User: Which surface does this nanobody cover on its target, an ASCH domain-containing protein from Streptomyces?

Target: MWPRVNGMRALELGTIGEMRERLNALVLAGRKTATTGLLAEYVEETEGLEFEGERLALLGNDGDCVATIEITGVELTSFGGVTWEHATAEGEGDRSLDEWRTGHRRFWEDIGTPVDEDTPLVCLRFRLSSPCAGT

Starting nanobody: QLQLVESGGGLVQAGGSLRLSCTASGFSKTMGWFRQGPGKEREFVASIFWGFGYTYYADSVKGRFTISRDNAKNTLYLQMNSLKSEDTAVYYCAASERYTFSHEILFLYWGKGTRVTVSS

Predicted structure:
Amino acid sequence: MWPRVNGMRALELGTIGEMRERLNALVLAGRKTATTGLLAEYVEETEGLEFEGERLALLGNDGDCVATIEITGVELTSFGGVTWEHATAEGEGDRSLDEWRTGHRRFWEDIGTPVDEDTPLVCLRFRLSSPCAGT
Amino acid sequence: QLQLVESGGGLVQAGGSLRLSCTASGFSKTMGWFRQGPGKEREFVASIFWGFGYTYYADSVKGRFTISRDNAKNTLYLQMNSLKSEDTAVYYCAASERYTFSHEILFLYWGKGTRVTVSS
């Protein structure tokens, strides 16, 4: 079961450090409205995949809640099946699906979870919600 | 209300095979099989996601059991091979409105069960 912050499941973008700061800034600016995870990471989560209307605590590098987000969509797809609409919603500056795939394949290889075209992914859509305090 | 009806249970010798079926009255994101052996708590066996078709198995049945789904017939199957006496149980078909692997509390719809007895 994943950690809970303020009674919500946590959303931890990228790796701790500069990447997380950059991705969180994109969310806070309204430019990043999607994220992609590996389905295999959900095996330990007893509440299943996220669902529409679920609120998540977006975490900073110190483990503090920096924003609350609300899930607006959940889609299962393969790595090879990711759409351009999803890649652009991630707001990370990719100029093509090929750029998105190259960058994400490298990311997952670097963290020891390499992927192929058939690897199952969880594609989340979300929006900023209320501040963390008083949730 | 989603209705689930199991069939295919029976008596089988150890090492044998049996296929369970479950007819569903409608759609769900996850369907699965749970079982309850004599004097035991109900436990997860296998699950399958709608559309994408991702399958998940309890360690105790991996390689011996295969879950599958025929969407045109709204029917869930469990092919059980290399059966052991430990597989003796009432097998329940279950469904969830959410994508979930094995967490029983998220399965809101349940059949009445079908009995499987594996004799040694």
């Amino acid at each position: 079961m994943w950690p809970r912050v303020n009674g919500m499941r946590a959303l931890e973008l990228g790796t701790i450090g500069e990447m997380r700061e950059r991705l969180n800034a994109l969310v806070l600016a309204g430019r990043k409205t999607a994220t992609t995870g590996l389905l295999a990471e959900y095996v330990e989560e007893t509440e299943g995949l996220e669902f529409e209307g679920e609120r998540l605590a977006l975490l900073g590098n110190d483990g503090d809640c920096v924003a609350t987000i609300e899930i607006t969509g959940v889609e299962l797809t393969s790595f090879g099946g990711v759409t351009w609409e999803h890649a652009t919603a991630e707001g990370e500056g990719d100029r093509s699906l090929d750029e998105w795939r190259t960058g994400h394949r490298r990311f997952w290889e670097d963290i020891g979870t390499p992927v192929d075209e058939d690897t199952p992914l969880v594609c989340l859509r979300f929006r900023l919600s209320s501040p963390c305090a008083g949730t | 209300q989603l209705q689930l009806v199991e069939s295919g249970g029976g008596l089988v010798q150890a090492g044998g095979s049996l296929r369970l079926s479950c007819t569903a009255s409608g759609f769900s994101k996850t369907m699965g099989w749970f079982r309850q052996g004599p004097g035991k708590e109900r436990e997860f066996v296998a699950s399958i996601f709608w559309g994408f078709g991702y399958t998940y198995y309890a360690d105790s049945v991996k390689g011996r059991f295969t879950i599958s789904r025929d969407n045109a017939k709204n029917t869930l199957y469990l092919q059980m091979n290399s059966l052991k006496s430990e597989d003796t149980a009432v097998y329940y078909c279950a469904a969830s409105e959410r994508y979930t692997f094995s967490h029983e509390i998220l399965f809101l719809y349940w059949g009445k069960g079908t009995r499987v007895t594996v004799s040694s």

Reply: It covers a helix bearing Leu39, Tyr42 and Val43, the loop from Glu45 to Phe51, and strand residues around Leu76 and Pro120. Numbering is sequential along each chain, not by an antibody scheme. Every structure and binding effect here is computed, not measured.

User: What does the replacement H103G do?

Reply: Binder His103 rests against target Thr46. The change is predicted to be very harmful, leaving no reliable pose. Glycine may make this binder loop too flexible.

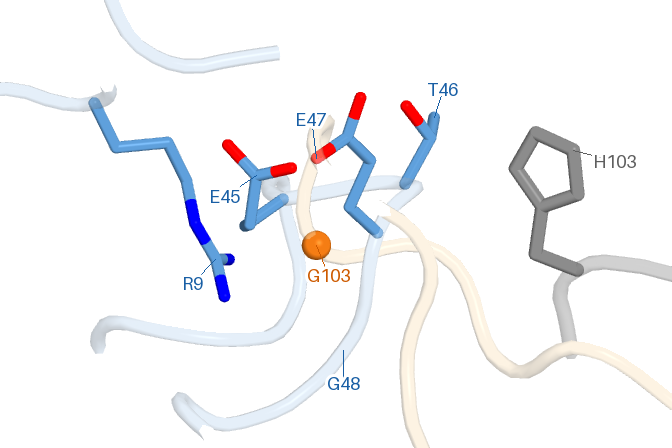
H103G laid onto the earlier pose near target Thr46, with old side chains gray, new ones orange and target residues blue. Throughout, dashed lines are the polar contacts of just the one model drawn; some don't hold up in repeat predictions, and the text doesn't count them.

User: And Y54R/R98K?

Reply: Binder Tyr54 touches target Leu39 and Pro120, while Arg98 meets target Phe51 and hydrogen-bonds to the Glu47 and Leu49 backbone. The pair ranks far worse and cannot be placed confidently. Losing either aromatic packing or arginine's hydrogen bonds could be responsible.

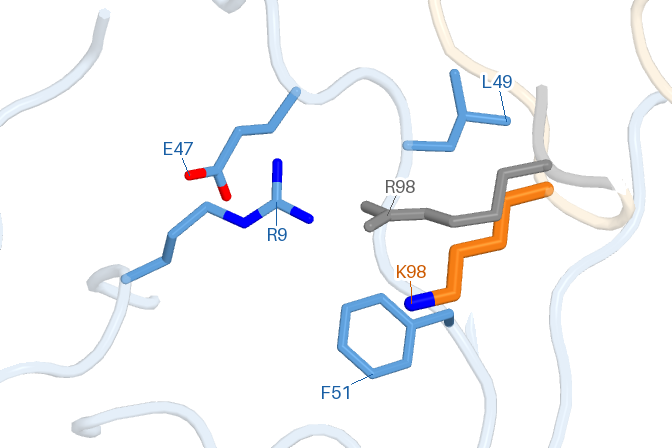
R98K beside target Arg9, Glu47, Leu49 and Phe51.

User: How about S102K/H103K?

Reply: Binder Ser102 has no steady partner, and His103 touches target Thr46. Predicted affinity is about unchanged, so the start stays. Lys103 keeps that contact, and Lys102 forms a salt bridge with target Glu44, perhaps too exposed to add much.

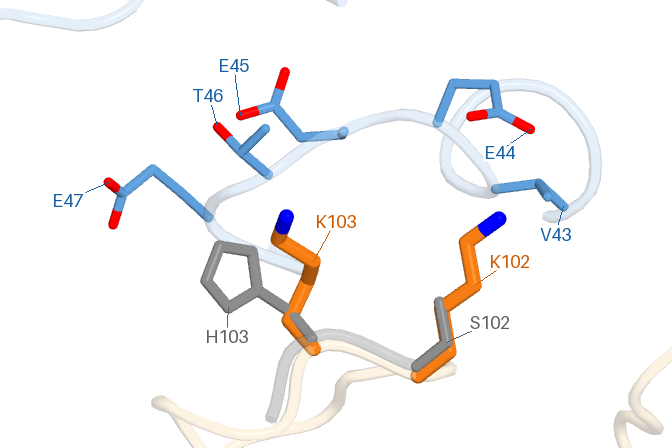
S102K/H103K near target Glu44 and Thr46.

User: What happens with Y54V/L106D?

Reply: Binder Tyr54 lies against target Leu39 and Pro120, and Leu106 against target Glu47. The pair is predicted to be harmless but is not kept. Val54 retains only Leu39, and Asp106 just grazes Glu47. Shifted packing by binder Phe49 and Phe101 may compensate.

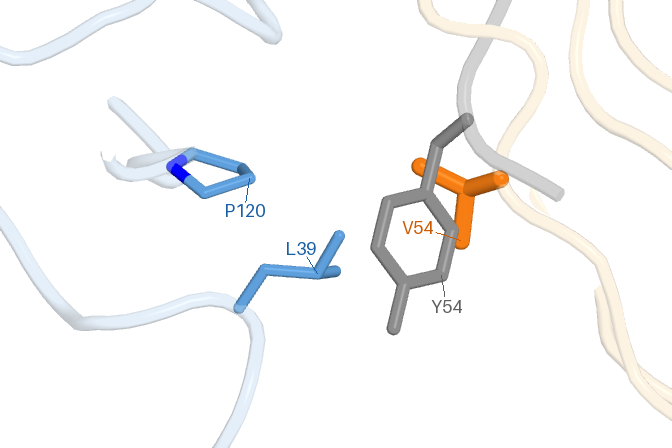
Y54V with target Leu39 and Pro120.

User: And F101W?

Reply: Binder Phe101 sits on the target helix at Leu39, Tyr42 and Val43. Tryptophan ranks about the same and is not adopted. It keeps Leu39 and hydrogen-bonds to the target backbone at Tyr42 and Thr46, apparently an even trade for lost packing.

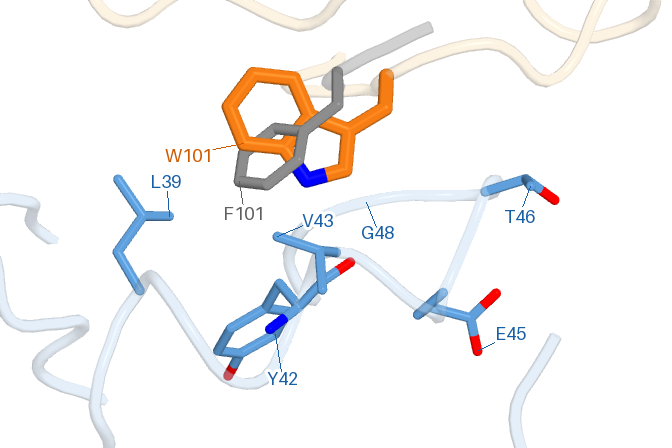
F101W among target Leu39, Tyr42, Val43 and Thr46.

User: What about T100R?

Reply: Binder Thr100 only brushes target Gly48. Predicted affinity decreases sharply, and no dependable pose emerges. Arginine may be too bulky so near the target loop.

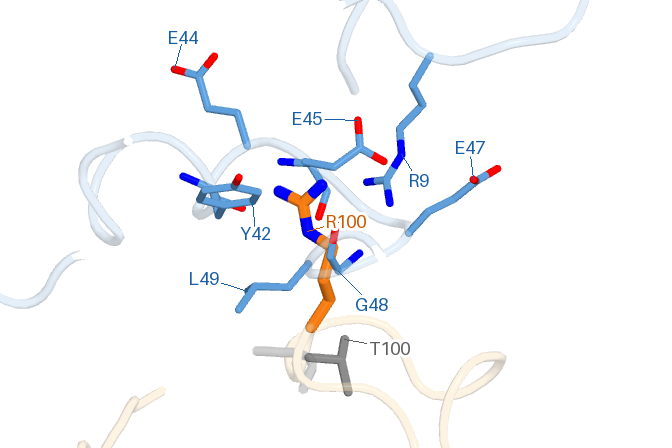
T100R laid onto the earlier pose near target Glu47, Gly48 and Leu49.

User: How does F52Y/H103E fare?

Reply: Binder Phe52 contacts target Leu76, Thr77, Ser78 and Pro120, and His103 contacts target Thr46. This round is computed to be favorable, giving the best design so far. Tyr52 touches Leu76 and hydrogen-bonds to its backbone, Glu103 bonds to Thr46, and binder Thr100 gains bonds to the target loop's backbone. These polar contacts may explain the gain, though this round cannot separate the replacements.

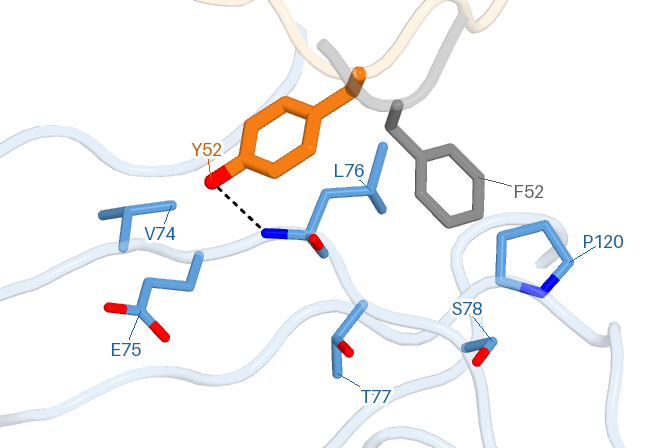
F52Y beside target Leu76, Thr77, Ser78 and Pro120.

User: What does I105S do on that design?

Reply: Binder Ile105 has no lasting target contact. The ranking hardly moves, so isoleucine stays. Serine finds no partner either, which probably explains the indifference.

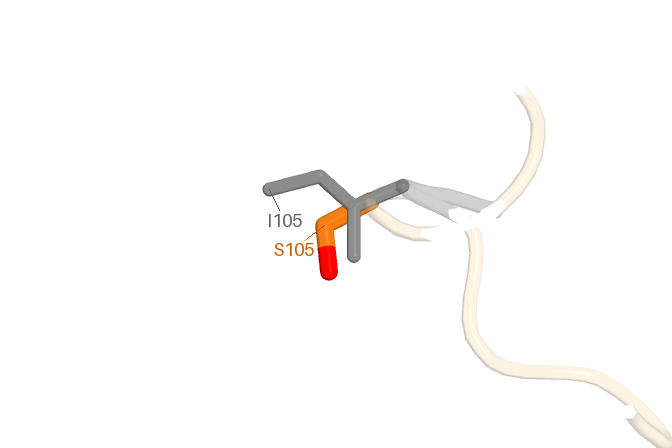
I105S, with no target residue close enough to draw.

User: And G51D?

Reply: Binder Gly51 also lacks a steady partner. Predicted affinity increases, making this the best design so far. Asp51 makes no stable target contact, so contacts do not explain the gain. It might influence the shape of the loop carrying binder Tyr52.

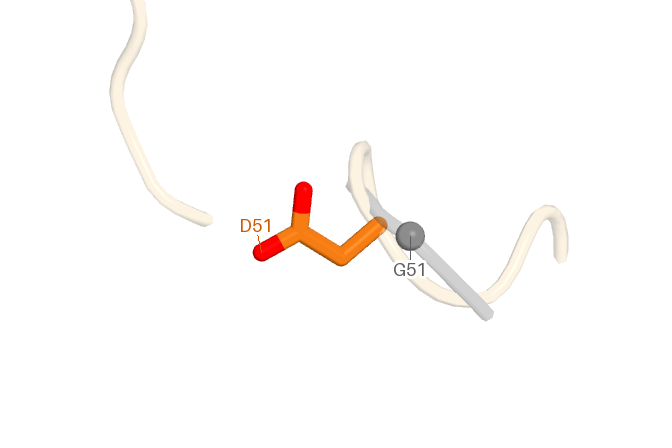
G51D, with no target residue near enough to show.

User: What about Y52R/T100Y?

Reply: Binder Tyr52 bonds to the target backbone at Leu76, and Thr100 does so at Thr46 and Glu47. The pair is computed to be strongly unfavorable, with no trustworthy pose. Losing the ring at 52, crowding at 100, or both could be the cause.

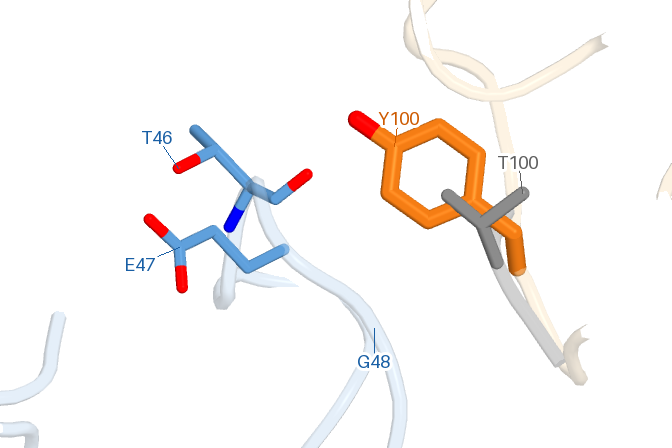
T100Y near target Thr46, Glu47 and Gly48.

User: What if E103H restores the histidine?

Reply: Binder Glu103 hydrogen-bonds to target Thr46 and touches Glu47. The reversal ranks level with the best design so far, so glutamate remains. His103 instead bonds to the target backbone at Val43 and Glu45. The two seem interchangeable, suggesting that Tyr52 drove the gain from F52Y/H103E.

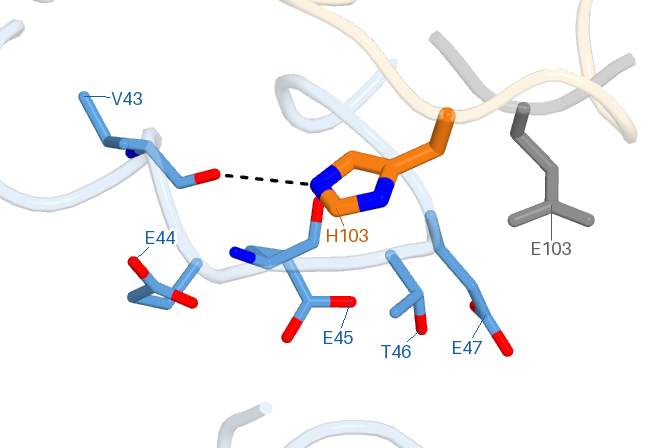
E103H beside target Val43, Glu45 and Thr46.

User: And Y52F/Y99K?

Reply: Binder Tyr52 bonds to target Leu76, while Tyr99 lies against target Leu49 and pairs with its backbone. Predicted affinity decreases greatly. Phe52 touches target Leu76, Thr77 and Pro120 without the hydrogen bond, and Lys99 keeps the Leu49 contacts and reaches Leu76. A charge between leucines may be costly, as may the missing hydroxyl at 52.

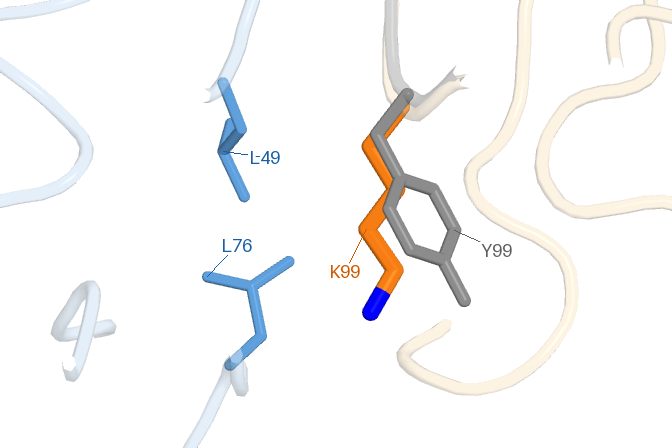
Y99K with target Leu49 and Leu76.

User: How does R98E/L106K do?

Reply: Binder Arg98 sits near target Arg9, touches Phe51 and now forms a salt bridge with Glu47, which binder Leu106 also contacts. The variant ranks far worse, and its pose is uncertain. Glu98 might repel target Glu47, but Lys106 could share the blame.

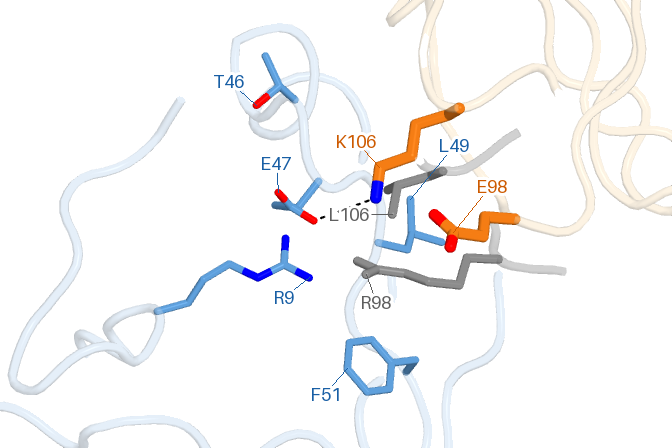
R98E/L106K near target Arg9, Glu47 and Phe51.

User: What about G53P/E103K?

Reply: Binder Gly53 makes no steady contact, and Glu103 engages target Thr46 and Glu47. The pair is computed to be neutral and is not carried forward. Pro53 gains no partner, while Lys103 touches Thr46 and forms a salt bridge with target Glu44. Position 103 seems to accept either charge.

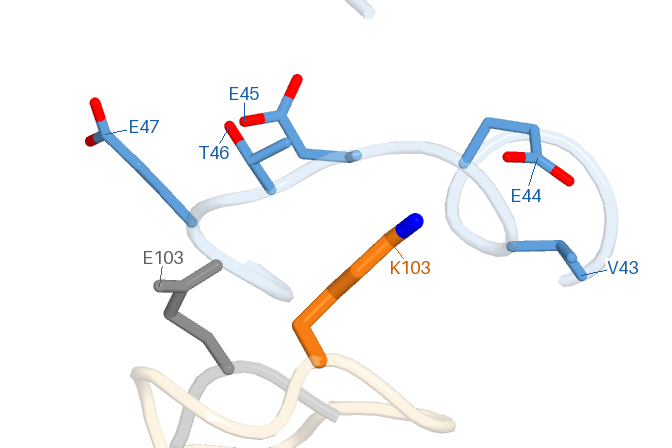
E103K beside target Glu44 and Thr46.

User: And E103S/I105S?

Reply: Binder Glu103 meets target Thr46 and Glu47, while Ile105 has no regular partner. This round is predicted to be helpful, and both replacements are kept. Ser103 bonds to the Thr46 backbone, and Ser105 remains unengaged. Binder Arg98 trades its salt bridge for bonds to the target backbone, and Thr100 loses its own. Since I105S alone was neutral earlier, a better fit at 103 is plausible, though the serines may act together.

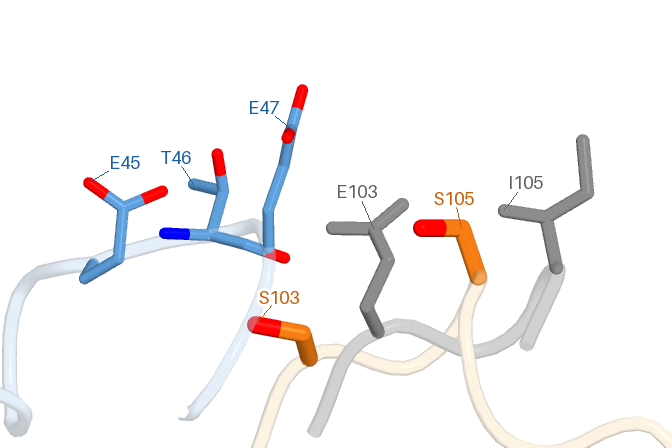
E103S/I105S near target Glu45, Thr46 and Glu47.

User: Which design is best overall, and what does this target want?

Reply: The best carries G51D/F52Y/H103S/I105S relative to the start. It ranks far better and has a confidently predicted interface.

Final nanobody: QLQLVESGGGLVQAGGSLRLSCTASGFSKTMGWFRQGPGKEREFVASIFWDYGYTYYADSVKGRFTISRDNAKNTLYLQMNSLKSEDTAVYYCAASERYTFSSESLFLYWGKGTRVTVSS

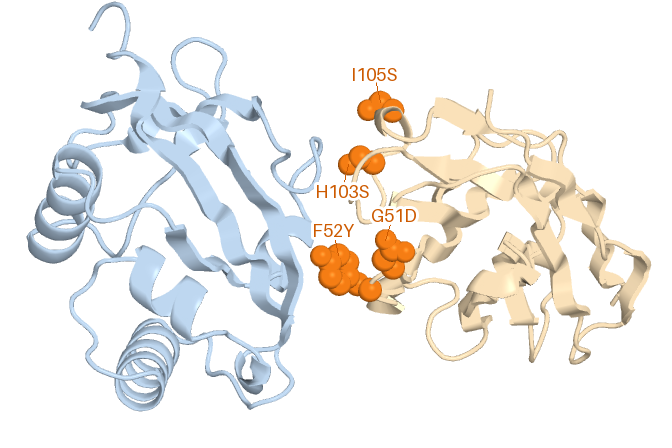
The final complex, with the target pale blue, the binder pale orange and side chains differing from the start as orange spheres.

The predictions favor aromatic binder residues over the target's hydrophobic patches: Phe49 and Tyr99 at Leu49, Tyr54 across Leu39, Leu76 and Pro120, and Tyr56 and Phe101 on the helix, with some latitude at 54 and 101. They also favor hydrogen bonds to the target backbone, from binder Tyr52 to Leu76, Arg98 to Glu47 and Leu49, and Ser103 to Thr46. Binder Asp51 is preferred despite having no steady contact.

On the binder, they disfavor glycine at 103, although varied polar residues fit there, and arginine at 100. Replacing Arg98, putting tyrosine at 100, or adding positive charge at 52, 54 or 99 also looks risky, though that evidence comes only from paired replacements.